Substitutions in a minibinder against Paucidesulfovibrio shikimate kinase

A phenylalanine on a strand of Paucidesulfovibrio shikimate kinase marked this binding site, with a leucine beside it and charged helices and loops around it. The binder was a three-helix protein of 79 residues. All structures and changes in binding here came from computation, not experiment.

Target sequence: MRRTNIDADQVKKVEVEEPDQTRVYNGGPGEPAVRSAGKSVFFIGPEGSGRREVGRILAARLKLGFVEIADAAALQSALDGDRVVASVDKELLQDEALASTLNAGGVVFYTMAGVQAVAEARGLVVDEECKRRIFAEIDEWEPVFMRMLHFLLPGGLSAEATAASAADKLYMVR

Starting binder: QEAQRREAARLAREAKRRIEEFADEVDADEDDDEVVYEFFQQIESIDYDNPRRFKRILERLEREFPRILVRRARRRRRR

Each design was built on the best so far, called the reference, and compared with it. Substitutions always refer to the binder.

1. As far as predicted binding went, S45L, E59D and V70E together were very detrimental. In helix 2, Ser45 had rested on the target's Pro154, whereas leucine touched Gly155. In helix 3, position 59 made no steady contact either way, and Glu70 newly reached the target's Pro29. The binder docked differently, and no single substitution could be blamed.

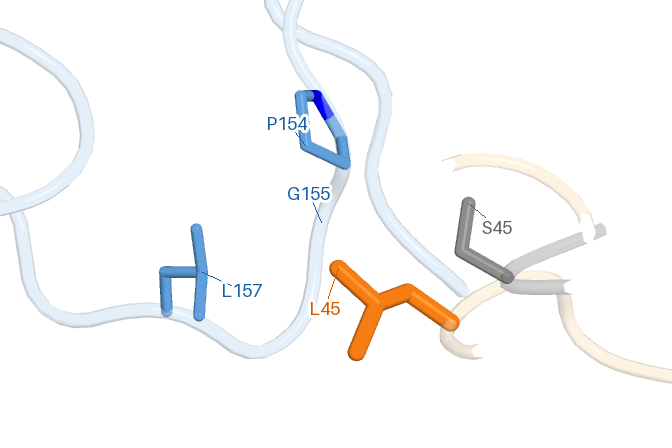
S45L near the target's Pro154, Gly155 and Leu157, with the old side chain gray, the new one orange and target residues blue. Only one of the repeated predictions is pictured each time, with dashes for its possible hydrogen bonds; only those that persist from model to model count as bonds in the text.

2. I19A probably left the binder holding the target less tightly, according to the prediction. Neither side chain at this helix 1 position had steady target contact, yet the pose shifted. The binder's Arg53 gained contacts, while its Glu64 left the target's Phe151. Perhaps the isoleucine had supported the binder's own fold.

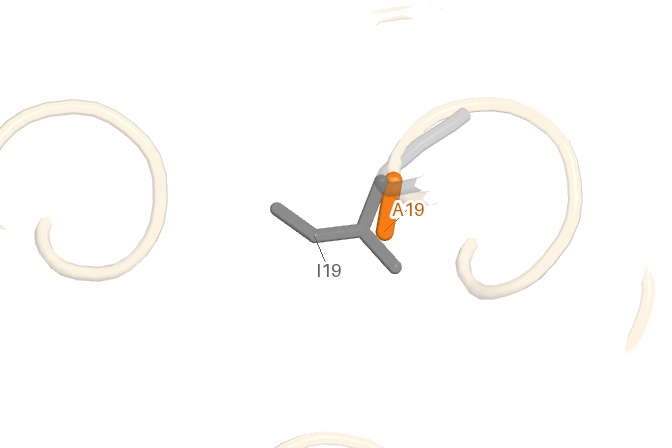
I19A, with the old binder laid onto the new pose and no target residue near enough to draw.

3. The I68V variant's predicted affinity sank far below the reference. Ile68, in helix 3, had lain against the target's Phe151 and Val173; with valine, no reliable pose emerged. Valine is just one carbon smaller, which suggested that this hydrophobic patch needed isoleucine's reach.

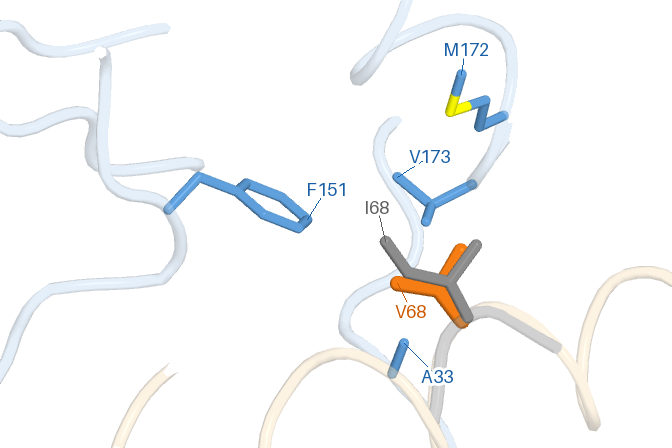
I68V laid onto the earlier pose, near the target's Ala33, Phe151, Met172 and Val173.

4. A8Q, placed in the reference, seemed strongly unfavorable to modelled binding. This helix 1 position had no lasting target contact before or after. The pose shifted and the binder's Arg53 gained a hydrogen bond to the backbone of the target's Ala113, so the contacts did not explain the loss.

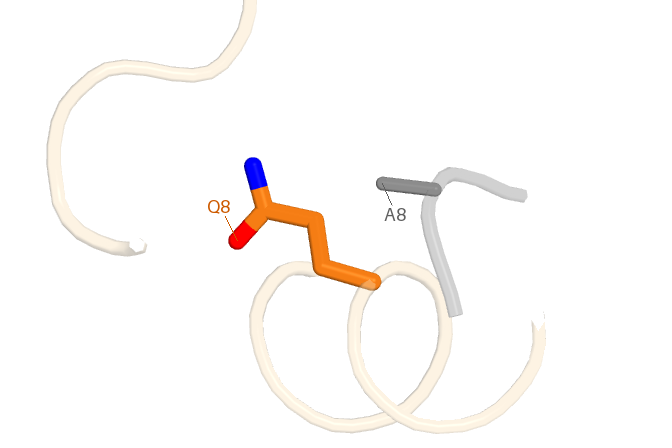
A8Q, with no target residue close enough to show.

5. For computed binding, R72L was highly detrimental. Arg72, in helix 3, had sat near the target's Arg174, and leucine removed that like-charge pairing without making a contact of its own. The binder shifted, and its Ile68 lost the target's Phe151 and Val173. That lost packing may have outweighed any relief from repulsion.

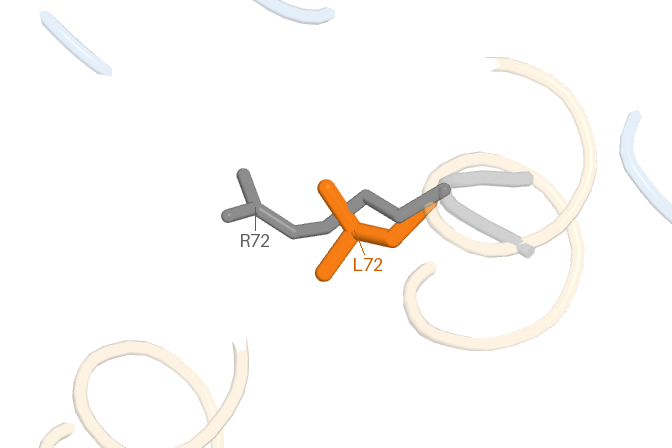
R72L, with the old binder laid onto the new pose and no target residue within drawing range.

6. E25R was predicted to leave the binder holding on much less tightly. Glu25, in helix 1, had formed a salt bridge with the target's Arg23, and the variant could not be placed with confidence. Reversing the charge plausibly turned attraction into repulsion.

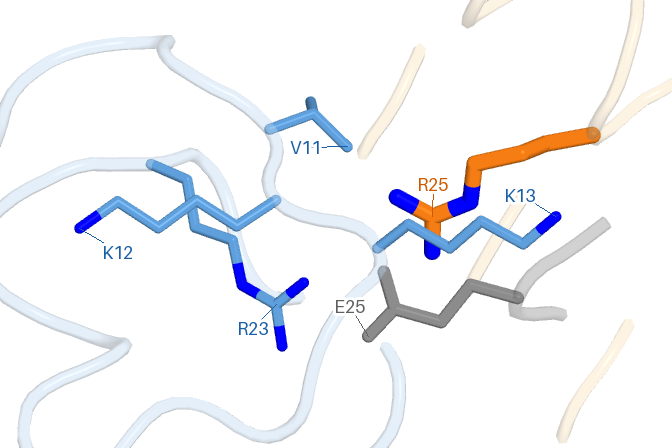
E25R laid onto the earlier pose, beside the target's Val11, Lys12, Lys13 and Arg23.

7. The R71V variant's predicted affinity rose above the reference. Arg71, in helix 3, had touched the target's Pro32, Arg35 and Val173 and hydrogen-bonded to the Ala33 backbone, but it also set a positive charge beside Arg35. Valine kept the packing on Arg35 and Val173 without that charge, a likely reason for the gain. The pose shifted, giving helix 2 new contacts with the target's Ser165 and Lys169. This design became the reference.

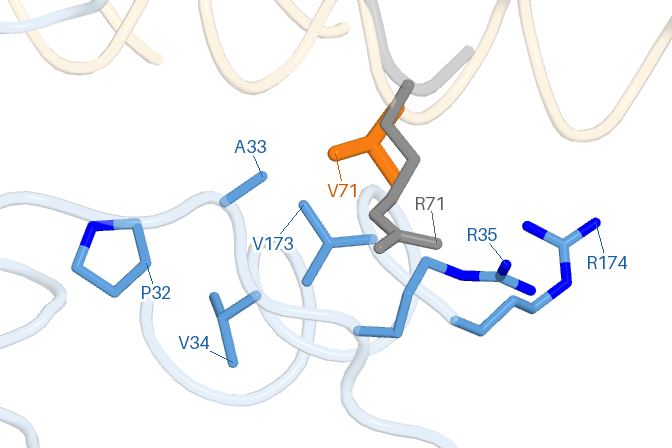
R71V among the target's Pro32, Ala33, Val34, Arg35, Val173 and Arg174.

8. E38F, R67M and V70E together appeared favorable to computed binding. In helix 2, Glu38 had touched the target's Met172 and hydrogen-bonded to Ser165, but lay near the like-charged Asp168. Phenylalanine spread across all three and Lys169. In helix 3, Arg67 had contacted the target's Asn26 and Pro32, whereas methionine settled against the nonpolar Ala33, Val34, Phe151 and Val173. Glu70 reached the target's Tyr25. Broader hydrophobic packing plausibly helped, although the credit could not be divided. All three were carried forward.

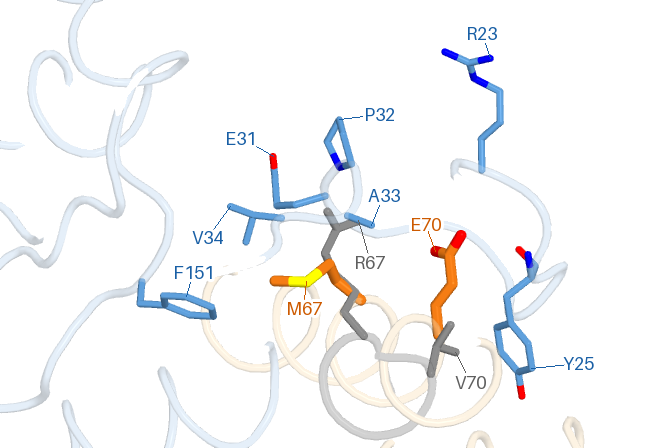
R67M and V70E, with the target's Arg23, Tyr25, Glu31, Pro32, Ala33, Val34 and Phe151.

9. In terms of predicted binding, I57A was beneficial. Like isoleucine, alanine at this helix 3 position touched the target's Met112 and Leu152. The binder's Ser45 gained contact with the target's Pro154 and a backbone hydrogen bond to Gly156, and its Glu25 reached Val11, although a few other contacts lapsed. The smaller side chain may have let the helices seat better. Ala57 joined the reference.

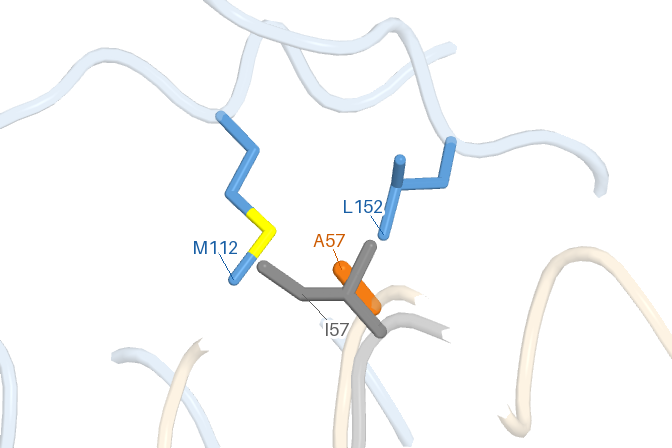
I57A, with the old binder laid onto the new pose, against the target's Met112 and Leu152.

10. D27K probably left the modelled binder holding about as tightly as before. Asp27, in a loop, had only grazed the target's Arg2, and lysine made no steady contact. Charge seemed to matter little at this fringe position, and the substitution was not kept.

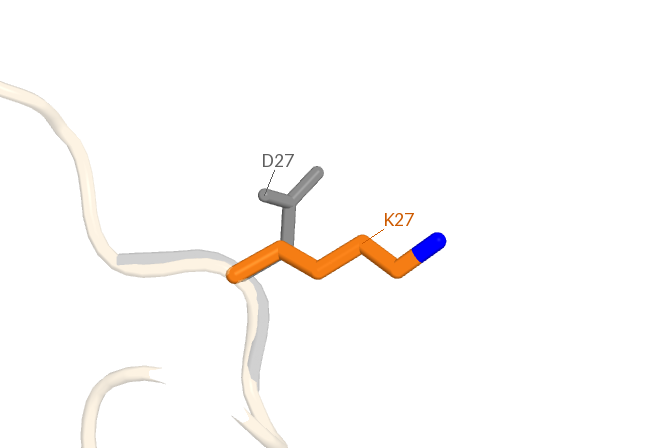
D27K, with the old binder laid onto the new pose and no target residue near enough to appear.

11. With D24E, E30L and R60L, predicted affinity fell below the reference. Position 24, in helix 1, stayed clear of the target. In helix 2, Leu30 gave up the glutamate's salt bridge to the target's Arg2. In helix 3, Leu60 kept the target's Leu149 and Leu152 and added Met146, but lost arginine's salt bridge to Glu31 and hydrogen bond to the His150 backbone. Either polar loss could have contributed.

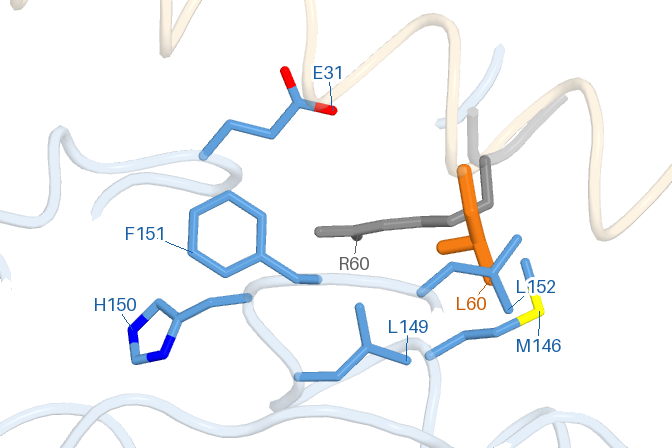
R60L near the target's Glu31, Met146, Leu149, His150, Phe151 and Leu152.

12. R53A looked very unfavorable to predicted binding. Arg53, in helix 3, had lain along the target's Met112 and Ile138, hydrogen-bonded to the Ala113 backbone and paired with Glu142. Alanine offers neither that length nor that charge, which probably explained why no dependable pose was found.

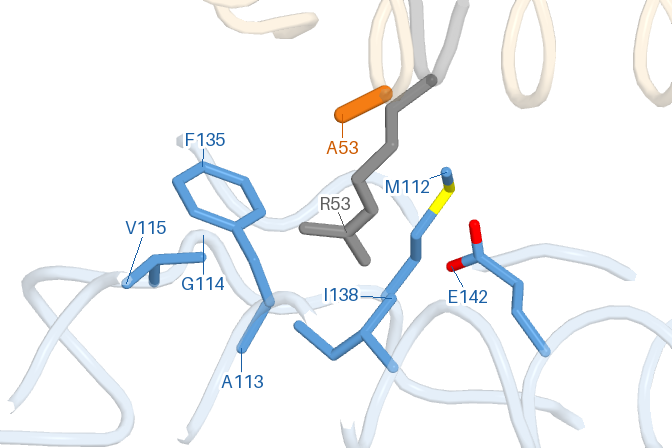
R53A laid onto the earlier pose, facing the target's Met112, Ala113, Gly114, Val115, Phe135, Ile138 and Glu142.

13. As far as computed binding went, A28W, S45V and R56E were severely detrimental. Ala28, in a loop, had lacked steady target contact. Ser45 had fitted against the target's Pro154, Gly156 and Leu157, while Arg56, in helix 3, had touched Met146 and formed a salt bridge with Glu142. The variant had no trustworthy pose. Glutamate facing glutamate was a plausible cause, but the two bulkier side chains could not be excluded.

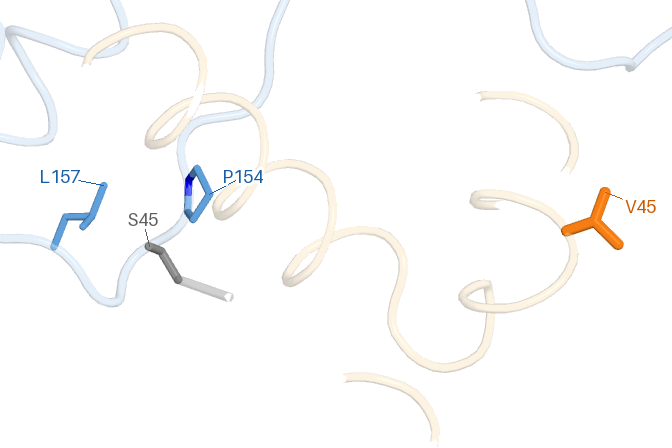
S45V laid onto the earlier pose, next to the target's Pro154 and Leu157.

14. F38T was expected to leave the binder holding far less tightly. Phe38 had covered the target's Ser165, Asp168, Lys169 and Met172, and threonine kept none of those contacts. The pose shifted, costing the binder's Ser45 its backbone bond to the target's Gly156. This lone substitution supported a role for the broad ring, though it did not show how much E38F had contributed earlier.

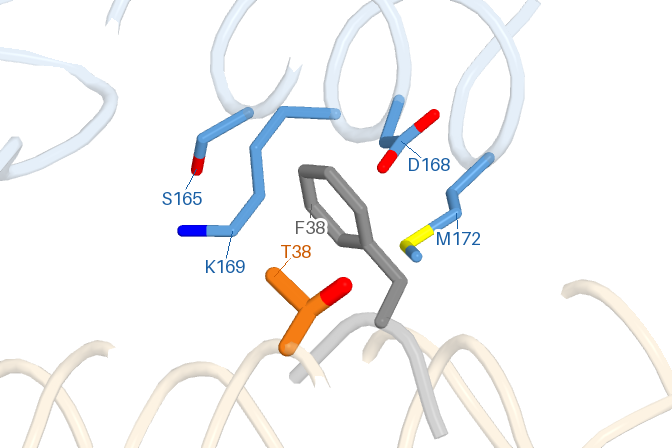
F38T opposite the target's Ser165, Asp168, Lys169 and Met172.

15. The R60F variant's predicted affinity dropped far below the reference. Phenylalanine touched the target's Met146, Leu149, His150 and Leu152, but the binder docked differently, without arginine's bonds to Glu31 and the His150 backbone. As with leucine, hydrophobic contact apparently could not replace those polar links.

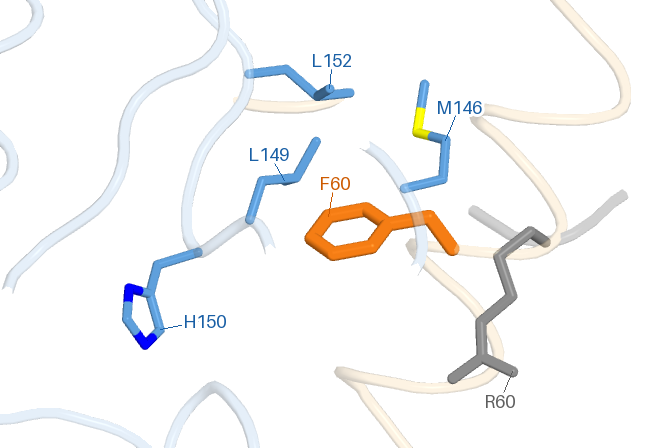
R60F, with the old binder laid onto the new pose, near the target's Met146, Leu149, His150 and Leu152.

The best overall was design 9, carrying E38F, I57A, R67M, V70E and R71V. It had a confidently modelled interface and was predicted to bind far better than the start.

Final binder: QEAQRREAARLAREAKRRIEEFADEVDADEDDDEVVYFFFQQIESIDYDNPRRFKRALERLEREFPMILEVRARRRRRR

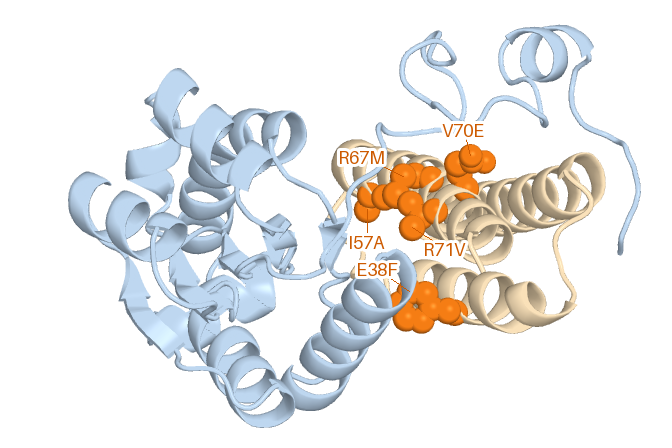
The final complex, with the target pale blue, the binder pale orange and side chains that differ from the start as orange spheres.

The predictions favored an interface carried by binder helices 2 and 3. Its nonpolar part had Met67 and Ile68 on the target's Phe151, Val71 against Arg35 and Val173, broad Phe38 across the helix bearing Met172, and small Ala57 over Met112 and Leu152. Around these, the models favored the binder's Arg53 toward the target's Glu142, Arg60 toward Glu31, and glutamate over arginine at position 25. The binder's Ser45, Arg56 and Glu30 also looked worth keeping, though they were only changed in combinations.

The predictions argued against shortening the binder's side chains at 38, 53 or 68, making 60 hydrophobic, or keeping arginine at 71 beside the target's Arg35. Removing a like charge was not always favored, as R72L showed, and even binder positions away from the target, such as 8 and 19, were not free to change.